Mutating a helical minibinder against a Streptomyces peptidoglycan-binding domain protein

The target is a peptidoglycan-binding domain-containing protein from Streptomyces, possibly just one domain of it. The site is a mostly helical surface with an adjoining loop, mixing small nonpolar side chains with charged ones.

Target sequence: MNTGLGPAGSVDDAPVLARGDRGNNVLDLQRRLRTAGIGTAPLDGVYGQPTEAAVQNYQALRGIRTDPSGVYGPDTRAVLEAET

The starting binder, 72 residues long: SLSEAQLQEIARETRKKAEKMTIPQLARSVETIVGKAKEAKRRGDTDAHQMYLQMLITTMEVLKEARAAAAQ

Backbone model:
Amino acid sequence: MNTGLGPAGSVDDAPVLARGDRGNNVLDLQRRLRTAGIGTAPLDGVYGQPTEAAVQNYQALRGIRTDPSGVYGPDTRAVLEAET
Amino acid sequence: SLSEAQLQEIARETRKKAEKMTIPQLARSVETIVGKAKEAKRRGDTDAHQMYLQMLITTMEVLKEARAAAAQ
């Protein structure tokens, strides 16, 4: 039987990033955070506690309350990518 | 660059308009505002860029509130 299809109409499939993630997507996030003025963001491609704190600081700086604190979700990404 | 007071006024004005919109209208507005923010950045219009970022943030808040209300 057909198990169903994914959500229709999604045009942005960018991953949510959070504590424990690593790789080029995390490094890109870290670079953008620094560009946006979060000078404490590390540049190691690892979403550890310092990256979590840097995302929290960015969310507070911009008044973003629609993603979980410290989680790089679609709303935080939309604002950060529109800024950088 | 816009002052904090100017950004707060933009947020207030944006919320008033967004609260009258349906969920599909809000979702389309988010997409439109992202495009305008990127365009303003490309042309170096710092004030417009800041304005569209604030509009984006506020519109996303209203959209989340509307979806939560509809789920109740």

Every structure and binding effect here is computed, so read each as a plausible guess and not a measurement. Target residues are labelled as such, and all others belong to the binder.

At the start, binder helix 3 supplies most of the interface. L53 rests against target A82 and E83, L56 against target V79, I57 against target R62 and V79, and M60 against target D75. H49 and K64 hydrogen-bond to the target backbone, and E61 forms a salt bridge with target R65. From helix 2, K41 touches target E83 and T84, while R15 on helix 1 lies near the like-charged target R65. Each round mutates the incumbent, meaning the best design so far.

Round 1. Against the incumbent, the H49Y variant is predicted to lose on affinity. H49, early in helix 3, hydrogen-bonds to the backbone of target A82 and leans on target E83. With tyrosine there, the binder cannot be placed reliably, perhaps because the larger ring does not fit so near the target backbone. The starting design stays.

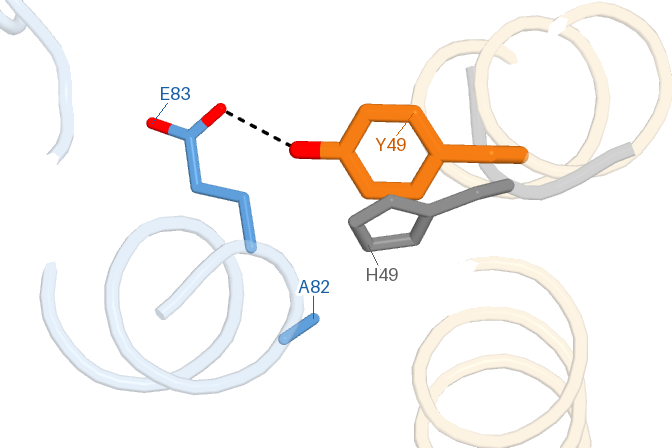
H49Y beside target A82 and E83, with the old side chain in gray, the new one in orange and target residues in blue. In every panel, a dashed line is a polar contact in that particular model; the text goes by what most predictions agree on, which may be fewer bonds.

Round 2. For this binder, M60R is predicted to help binding greatly. Methionine only rests against target D75, whereas arginine forms salt bridges with target D12 and D75 and also contacts target A78. A long cation seems a much better match for this acidic patch. The pose shifts too: K64 gains a salt bridge to target D75, K41 trades its contact with target T84 for a hydrogen bond to the backbone of target E83, and H49 loses its backbone hydrogen bond. M60R is carried forward.

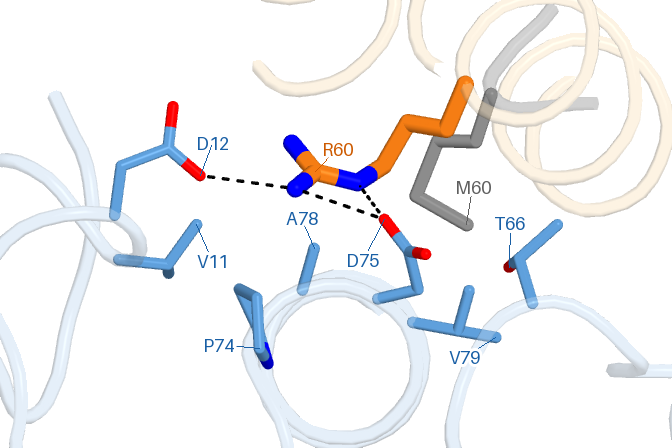
M60R among target V11, D12, D75, A78 and V79.

Round 3. With K38Y/E61M, binding is expected to fall far below the incumbent's. K38, on helix 2, hydrogen-bonds to the backbone of target M1, while E61 pairs with target R65 and touches target T66. The variant has no dependable pose. Methionine cannot form that salt bridge and tyrosine is a poor stand-in for a flexible amine, so either could be responsible. Neither is kept.

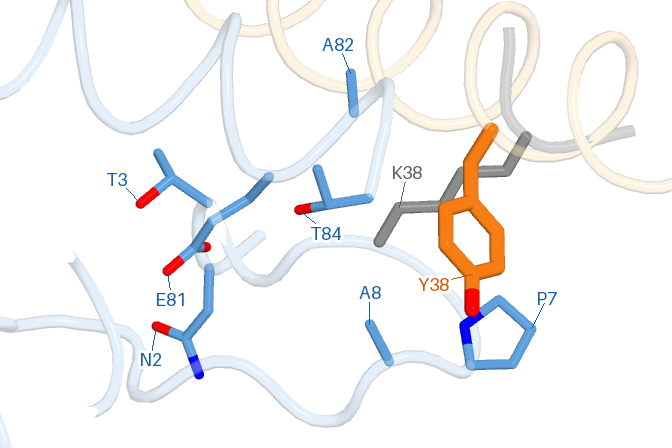
K38Y near target N2, T3, E81, A82 and T84.

Round 4. Compared with the incumbent, L56F/I57V loses heavily on predicted affinity. L56 and I57 both cover target V79, and I57 also reaches target R62 and I64. No convincing complex emerges after the swap. Adding an aromatic ring while trimming its neighbour may spoil a close nonpolar fit, although the two effects cannot be separated.

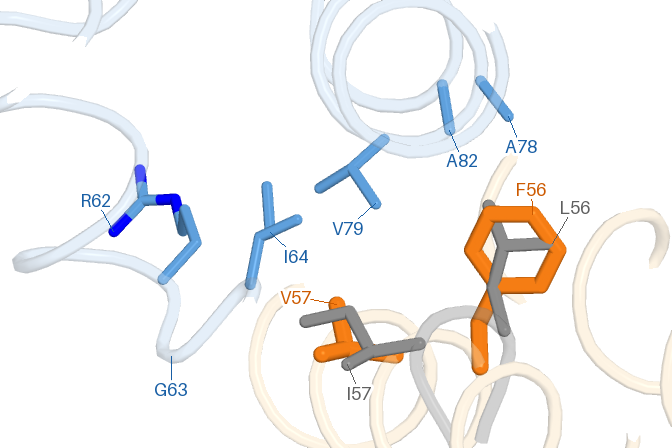
L56F/I57V facing target R62, I64, A78, V79 and A82.

Round 5. In this binder, V34I/L53K is modelled to hinder binding severely. V34, on helix 2, has no consistent target contact, while L53 lies against target A82 and E83. The variant's placement is uncertain. Lysine could in principle pair with target E83, but the cost of partly burying a charge may dominate. V34I could also contribute, and the pair is dropped.

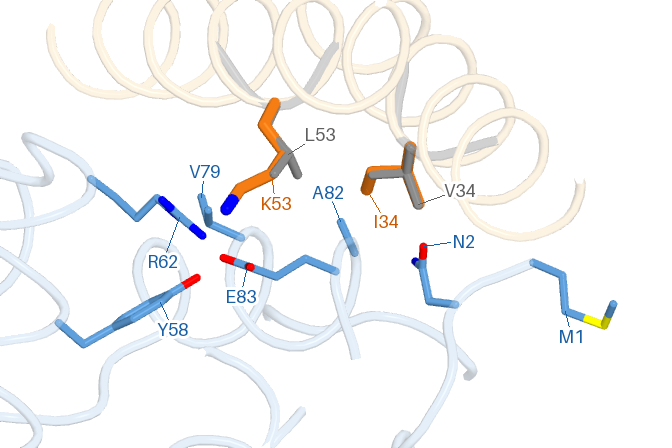
V34I/L53K laid onto the earlier design's pose, with target R62, V79, A82 and E83.

Round 6. Once E31S/E61D is introduced, binding is expected to drop sharply from the incumbent's level. E31, on helix 2, makes no lasting contact, whereas E61 bridges to target R65. The variant yields no trustworthy pose. Aspartate keeps the charge but is a methylene shorter, so reach may matter. Serine could also weaken helix 2, as it favors helices less than glutamate does.

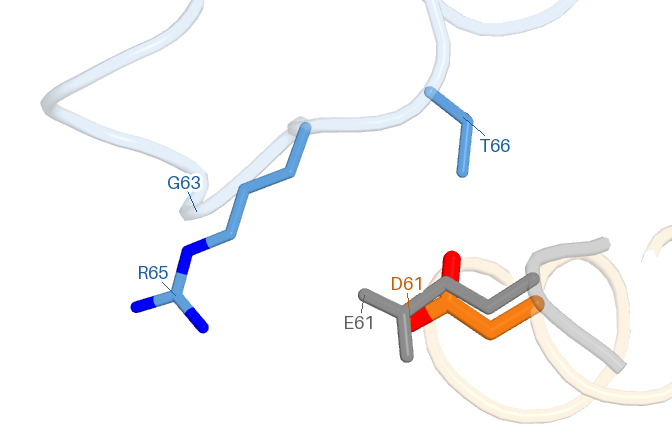
E61D next to target G63, R65 and T66.

Round 7. Against the incumbent, I57Q is predicted to lose on affinity by a wide margin. I57 sits in the middle of the helix 3 binding face, among target R62, I64 and V79, and glutamine leaves the docking unresolved. This lone mutation suggests that the spot needs hydrocarbon, since an amide would give up water there with little in return.

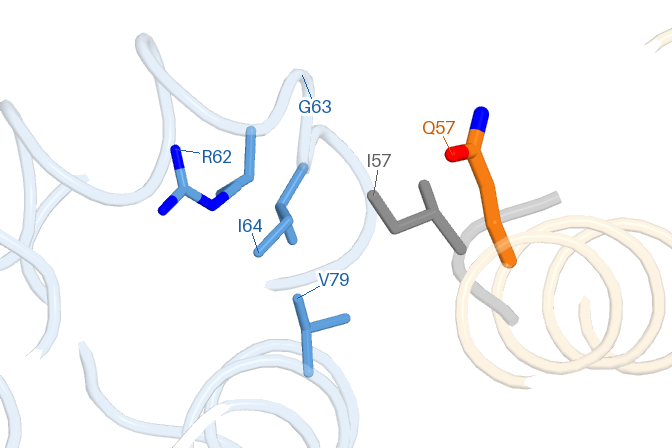
I57Q among target R62, G63, I64 and V79.

Round 8. For this binder, I57Y strongly hinders computed binding. Isoleucine's fit against target R62, I64 and V79 again gives way to an uncertain pose. Tyrosine offers plenty of nonpolar surface, but it is long, flat and tipped with a hydroxyl, so compact shape probably matters as well. I57 stays.

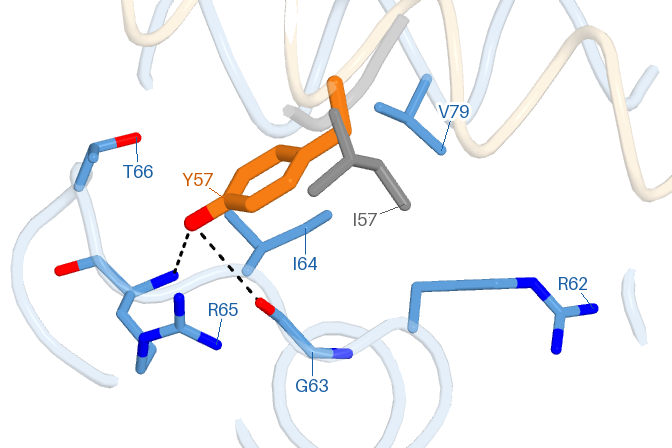
I57Y with target R62, I64, R65, T66 and V79.

Round 9. With K38S, binding is expected to decrease greatly relative to the incumbent. Serine loses lysine's hydrogen bond to the backbone of target M1 and finds no stable partner. Elsewhere, K41 moves its backbone hydrogen bond from target E83 to target T84, and H49 regains its bond to target A82. Those adjustments apparently do not replace a long side chain reaching across from helix 2.

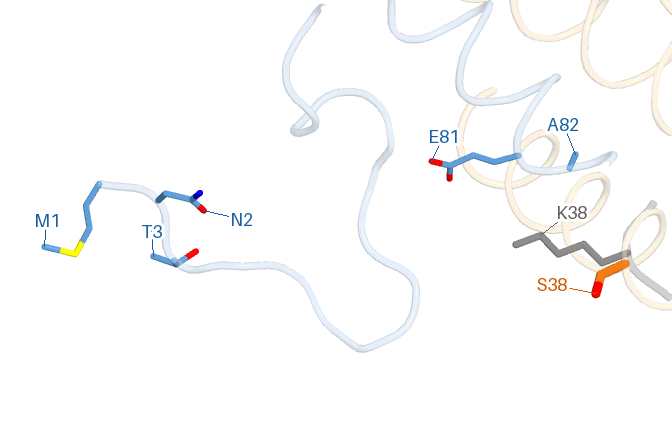
K38S near target M1, N2, T3, E81 and A82.

Round 10. Set against the incumbent, R60H loses badly on modelled affinity. Arginine bridges target D12 and D75, and with histidine the binder has no well-defined position. Histidine is shorter and mostly uncharged at neutral pH, so it likely lacks both the reach and the charge for these carboxylates.

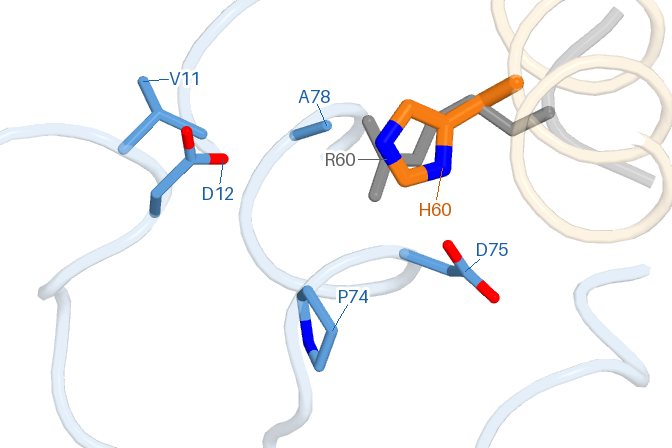
R60H beside target V11, D12, P74, D75 and A78.

Round 11. In this binder, R60W is predicted to hinder binding severely. Tryptophan cannot reproduce the salt bridges to target D12 and D75, and no reliable complex results. Its size and ring NH appear to be no substitute for a positive charge on a flexible stem. R60 stays.

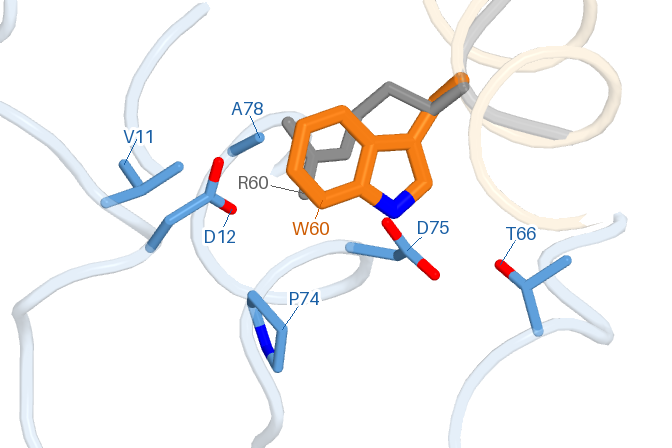
R60W laid onto the earlier design's pose, with target V11, D12, D75 and A78.

Round 12. Once V34E is made, binding is expected to fall far short of the incumbent's. Neither valine nor glutamate holds a consistent target contact, yet the binder adopts a different pose. Direct contacts do not explain the loss. One possibility is that the added negative charge is unwelcome near a largely acidic target surface.

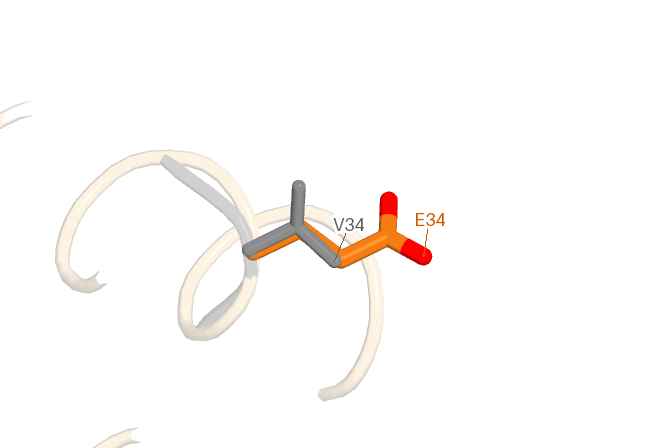
V34E with the old binder laid onto the new pose, and no target residue near enough to draw.

Round 13. Against the incumbent, K64H is predicted to lose on affinity. K64, late in helix 3, touches target T66, hydrogen-bonds to its backbone and forms a salt bridge with target D75. Histidine retains only the packing on target T66. The E61 bridge to target R65 and the K41 bond to target E83 also disappear, so the cost plausibly comes from polar contacts lost across the interface.

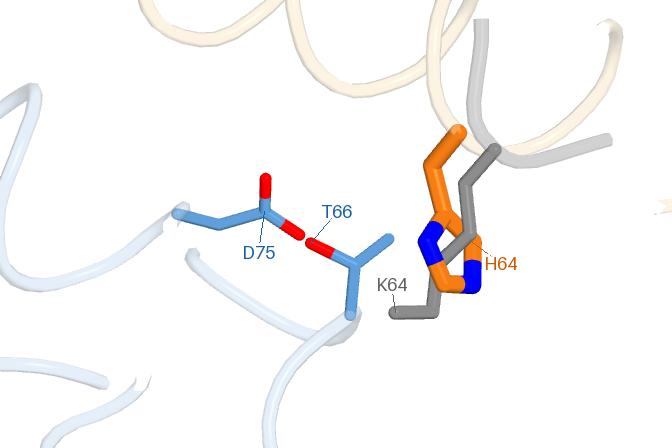
K64H beside target T66 and D75.

Round 14. For this binder, H49N greatly helps predicted binding. Histidine rests on target E83, whereas asparagine only grazes target A82 and E83, so the contacts do not account for the gain. Taken with the tyrosine result, it suggests that a small polar side chain is easier to accommodate at this edge. The incumbent is now H49N/M60R.

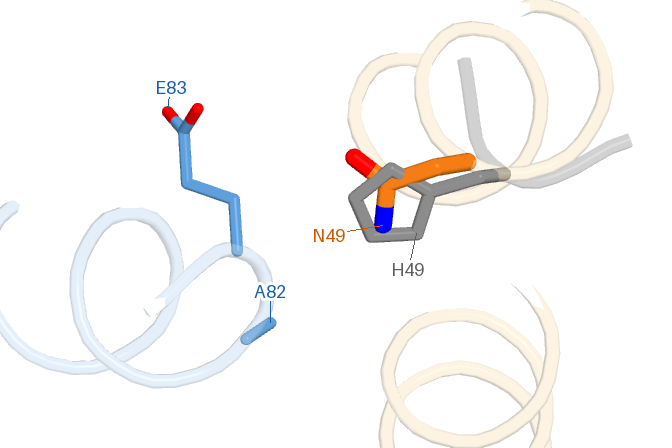
H49N beside target A82 and E83.

Round 15. With I57E/R60T, binding is expected to drop steeply relative to the new incumbent. The pair puts a carboxylate where I57 meets target I64 and V79, and removes the cation serving target D12 and D75. No credible pose remains. Both changes look unfavorable given earlier rounds, but their shares are unknown.

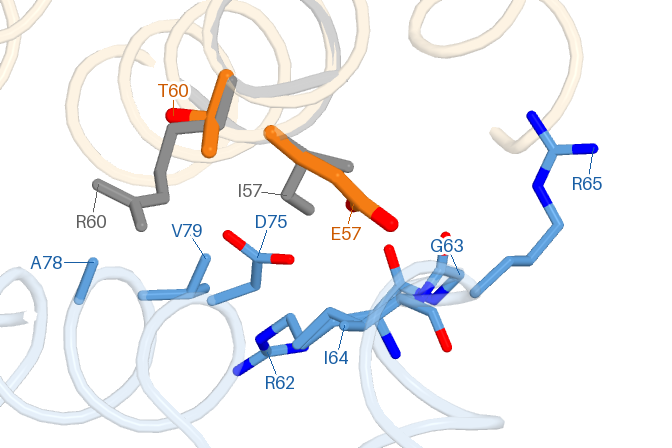
I57E/R60T laid onto the earlier design's pose, with target R62, I64, D75, A78 and V79.

Round 16. Against an incumbent that now carries N49, K64H roughly ties on predicted affinity. Lysine's salt bridge and backbone hydrogen bond go, but histidine touches target T66 and D75 and hydrogen-bonds to the latter, while R60 loses contact with target A78. The new hydrogen bond, absent in round 13, may explain why the same mutation is tolerated here. K64H is not adopted in this round.

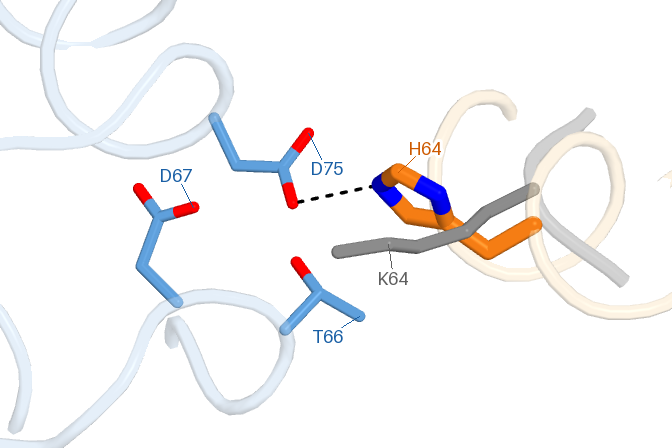
K64H with target T66, D67 and D75.

Round 17. In this binder, L53Y is computed to hinder binding severely. Leucine fits against target A82 and E83, and tyrosine leaves the binder without a clear placement. An alanine in a target helix offers a shallow surface close to the backbone, which probably suits leucine better than a long, rigid ring.

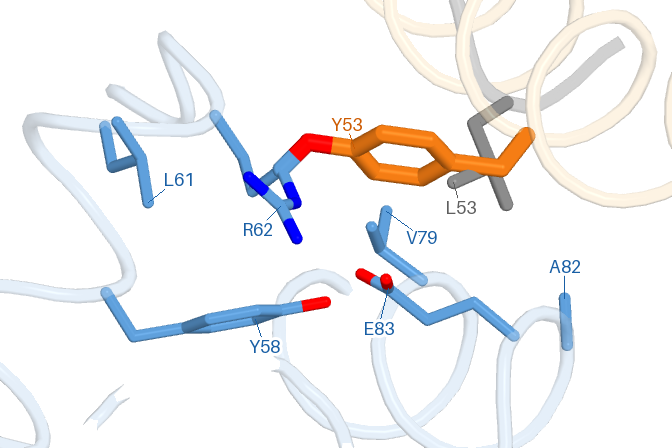
L53Y among target Y58, L61, R62, V79, A82 and E83.

Round 18. With T46I, binding is expected to stay about level with the incumbent's. Neither side chain engages the target consistently from this spot near the start of helix 3, so the extra hydrocarbon presumably has nothing to cover. T46 is retained.

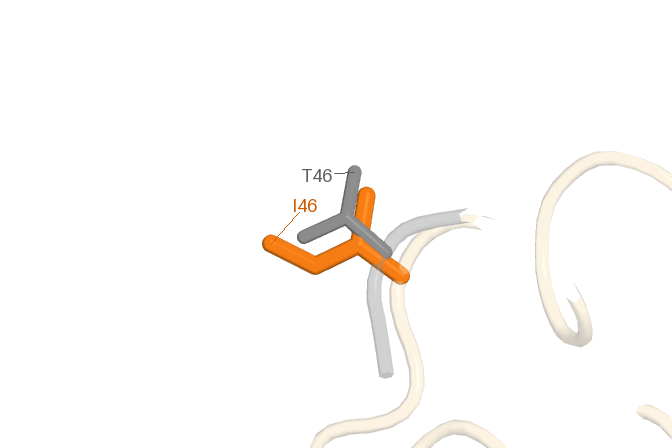
T46I, with no target residue close enough to draw.

Round 19. Against the incumbent, V34I/K64H is predicted to win on affinity. Where valine has no lasting contact, I34 just brushes target V11 and A78. H64 keeps the packing on target T66 and replaces lysine's polar contacts with a hydrogen bond to target D75, while R60 exchanges contact with target A78 for target V11. Since K64H alone ties on this background, V34I probably tips the balance, perhaps by extending the nonpolar face, although it may need H64 to do so. Both are kept.

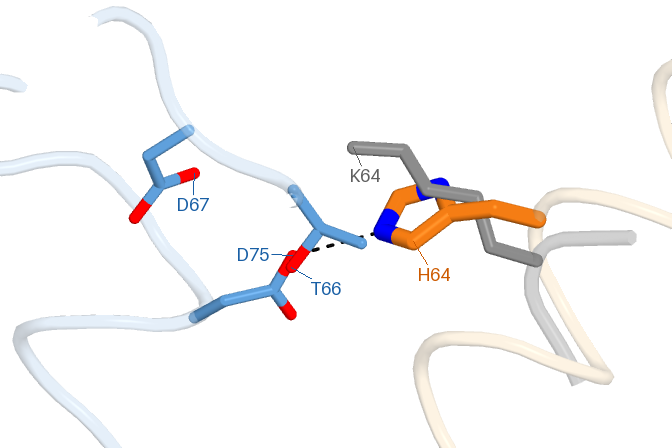
K64H near target T66, D67 and D75.

The best design overall is V34I/H49N/M60R/K64H, which has a confidently modelled interface and is predicted to bind far better than the start.

Its sequence: SLSEAQLQEIARETRKKAEKMTIPQLARSVETIIGKAKEAKRRGDTDANQMYLQMLITTREVLHEARAAAAQ

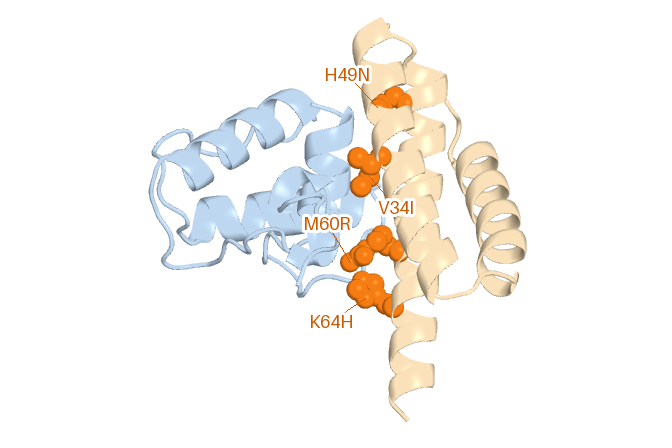
The whole final complex, with the target in pale blue, the binder in pale orange and the side chains that differ from the start as orange spheres.

So what does this target want? The predictions favor an aliphatic strip on helix 3: L53 over target V79, A82 and E83, L56 over target A78 and V79, and I57 among target R62, I64 and V79. Every variant that puts an aromatic, polar or charged residue into this strip fares far worse, though L56 is only changed together with I57.

Beside the strip, they favor long, complementary charges. Arginine at 60, pairing with target D12 and D75, is the clearest case. Glutamate at 61 for target R65 also looks worth keeping, on the evidence of double mutants. R67 reaches target D12 in the final model but is untested. Position 64 can take lysine or, depending on the background, histidine, apparently when it keeps a polar link to target D75.

At the edges, the predictions favor a small polar asparagine at 49, which in the final model hydrogen-bonds to the backbone of target A82, a long lysine at 38, and isoleucine at 34 in company with H64. They argue against a bulky ring at 49, a short side chain at 38, an acid at 34, and giving up the positive charge at 60.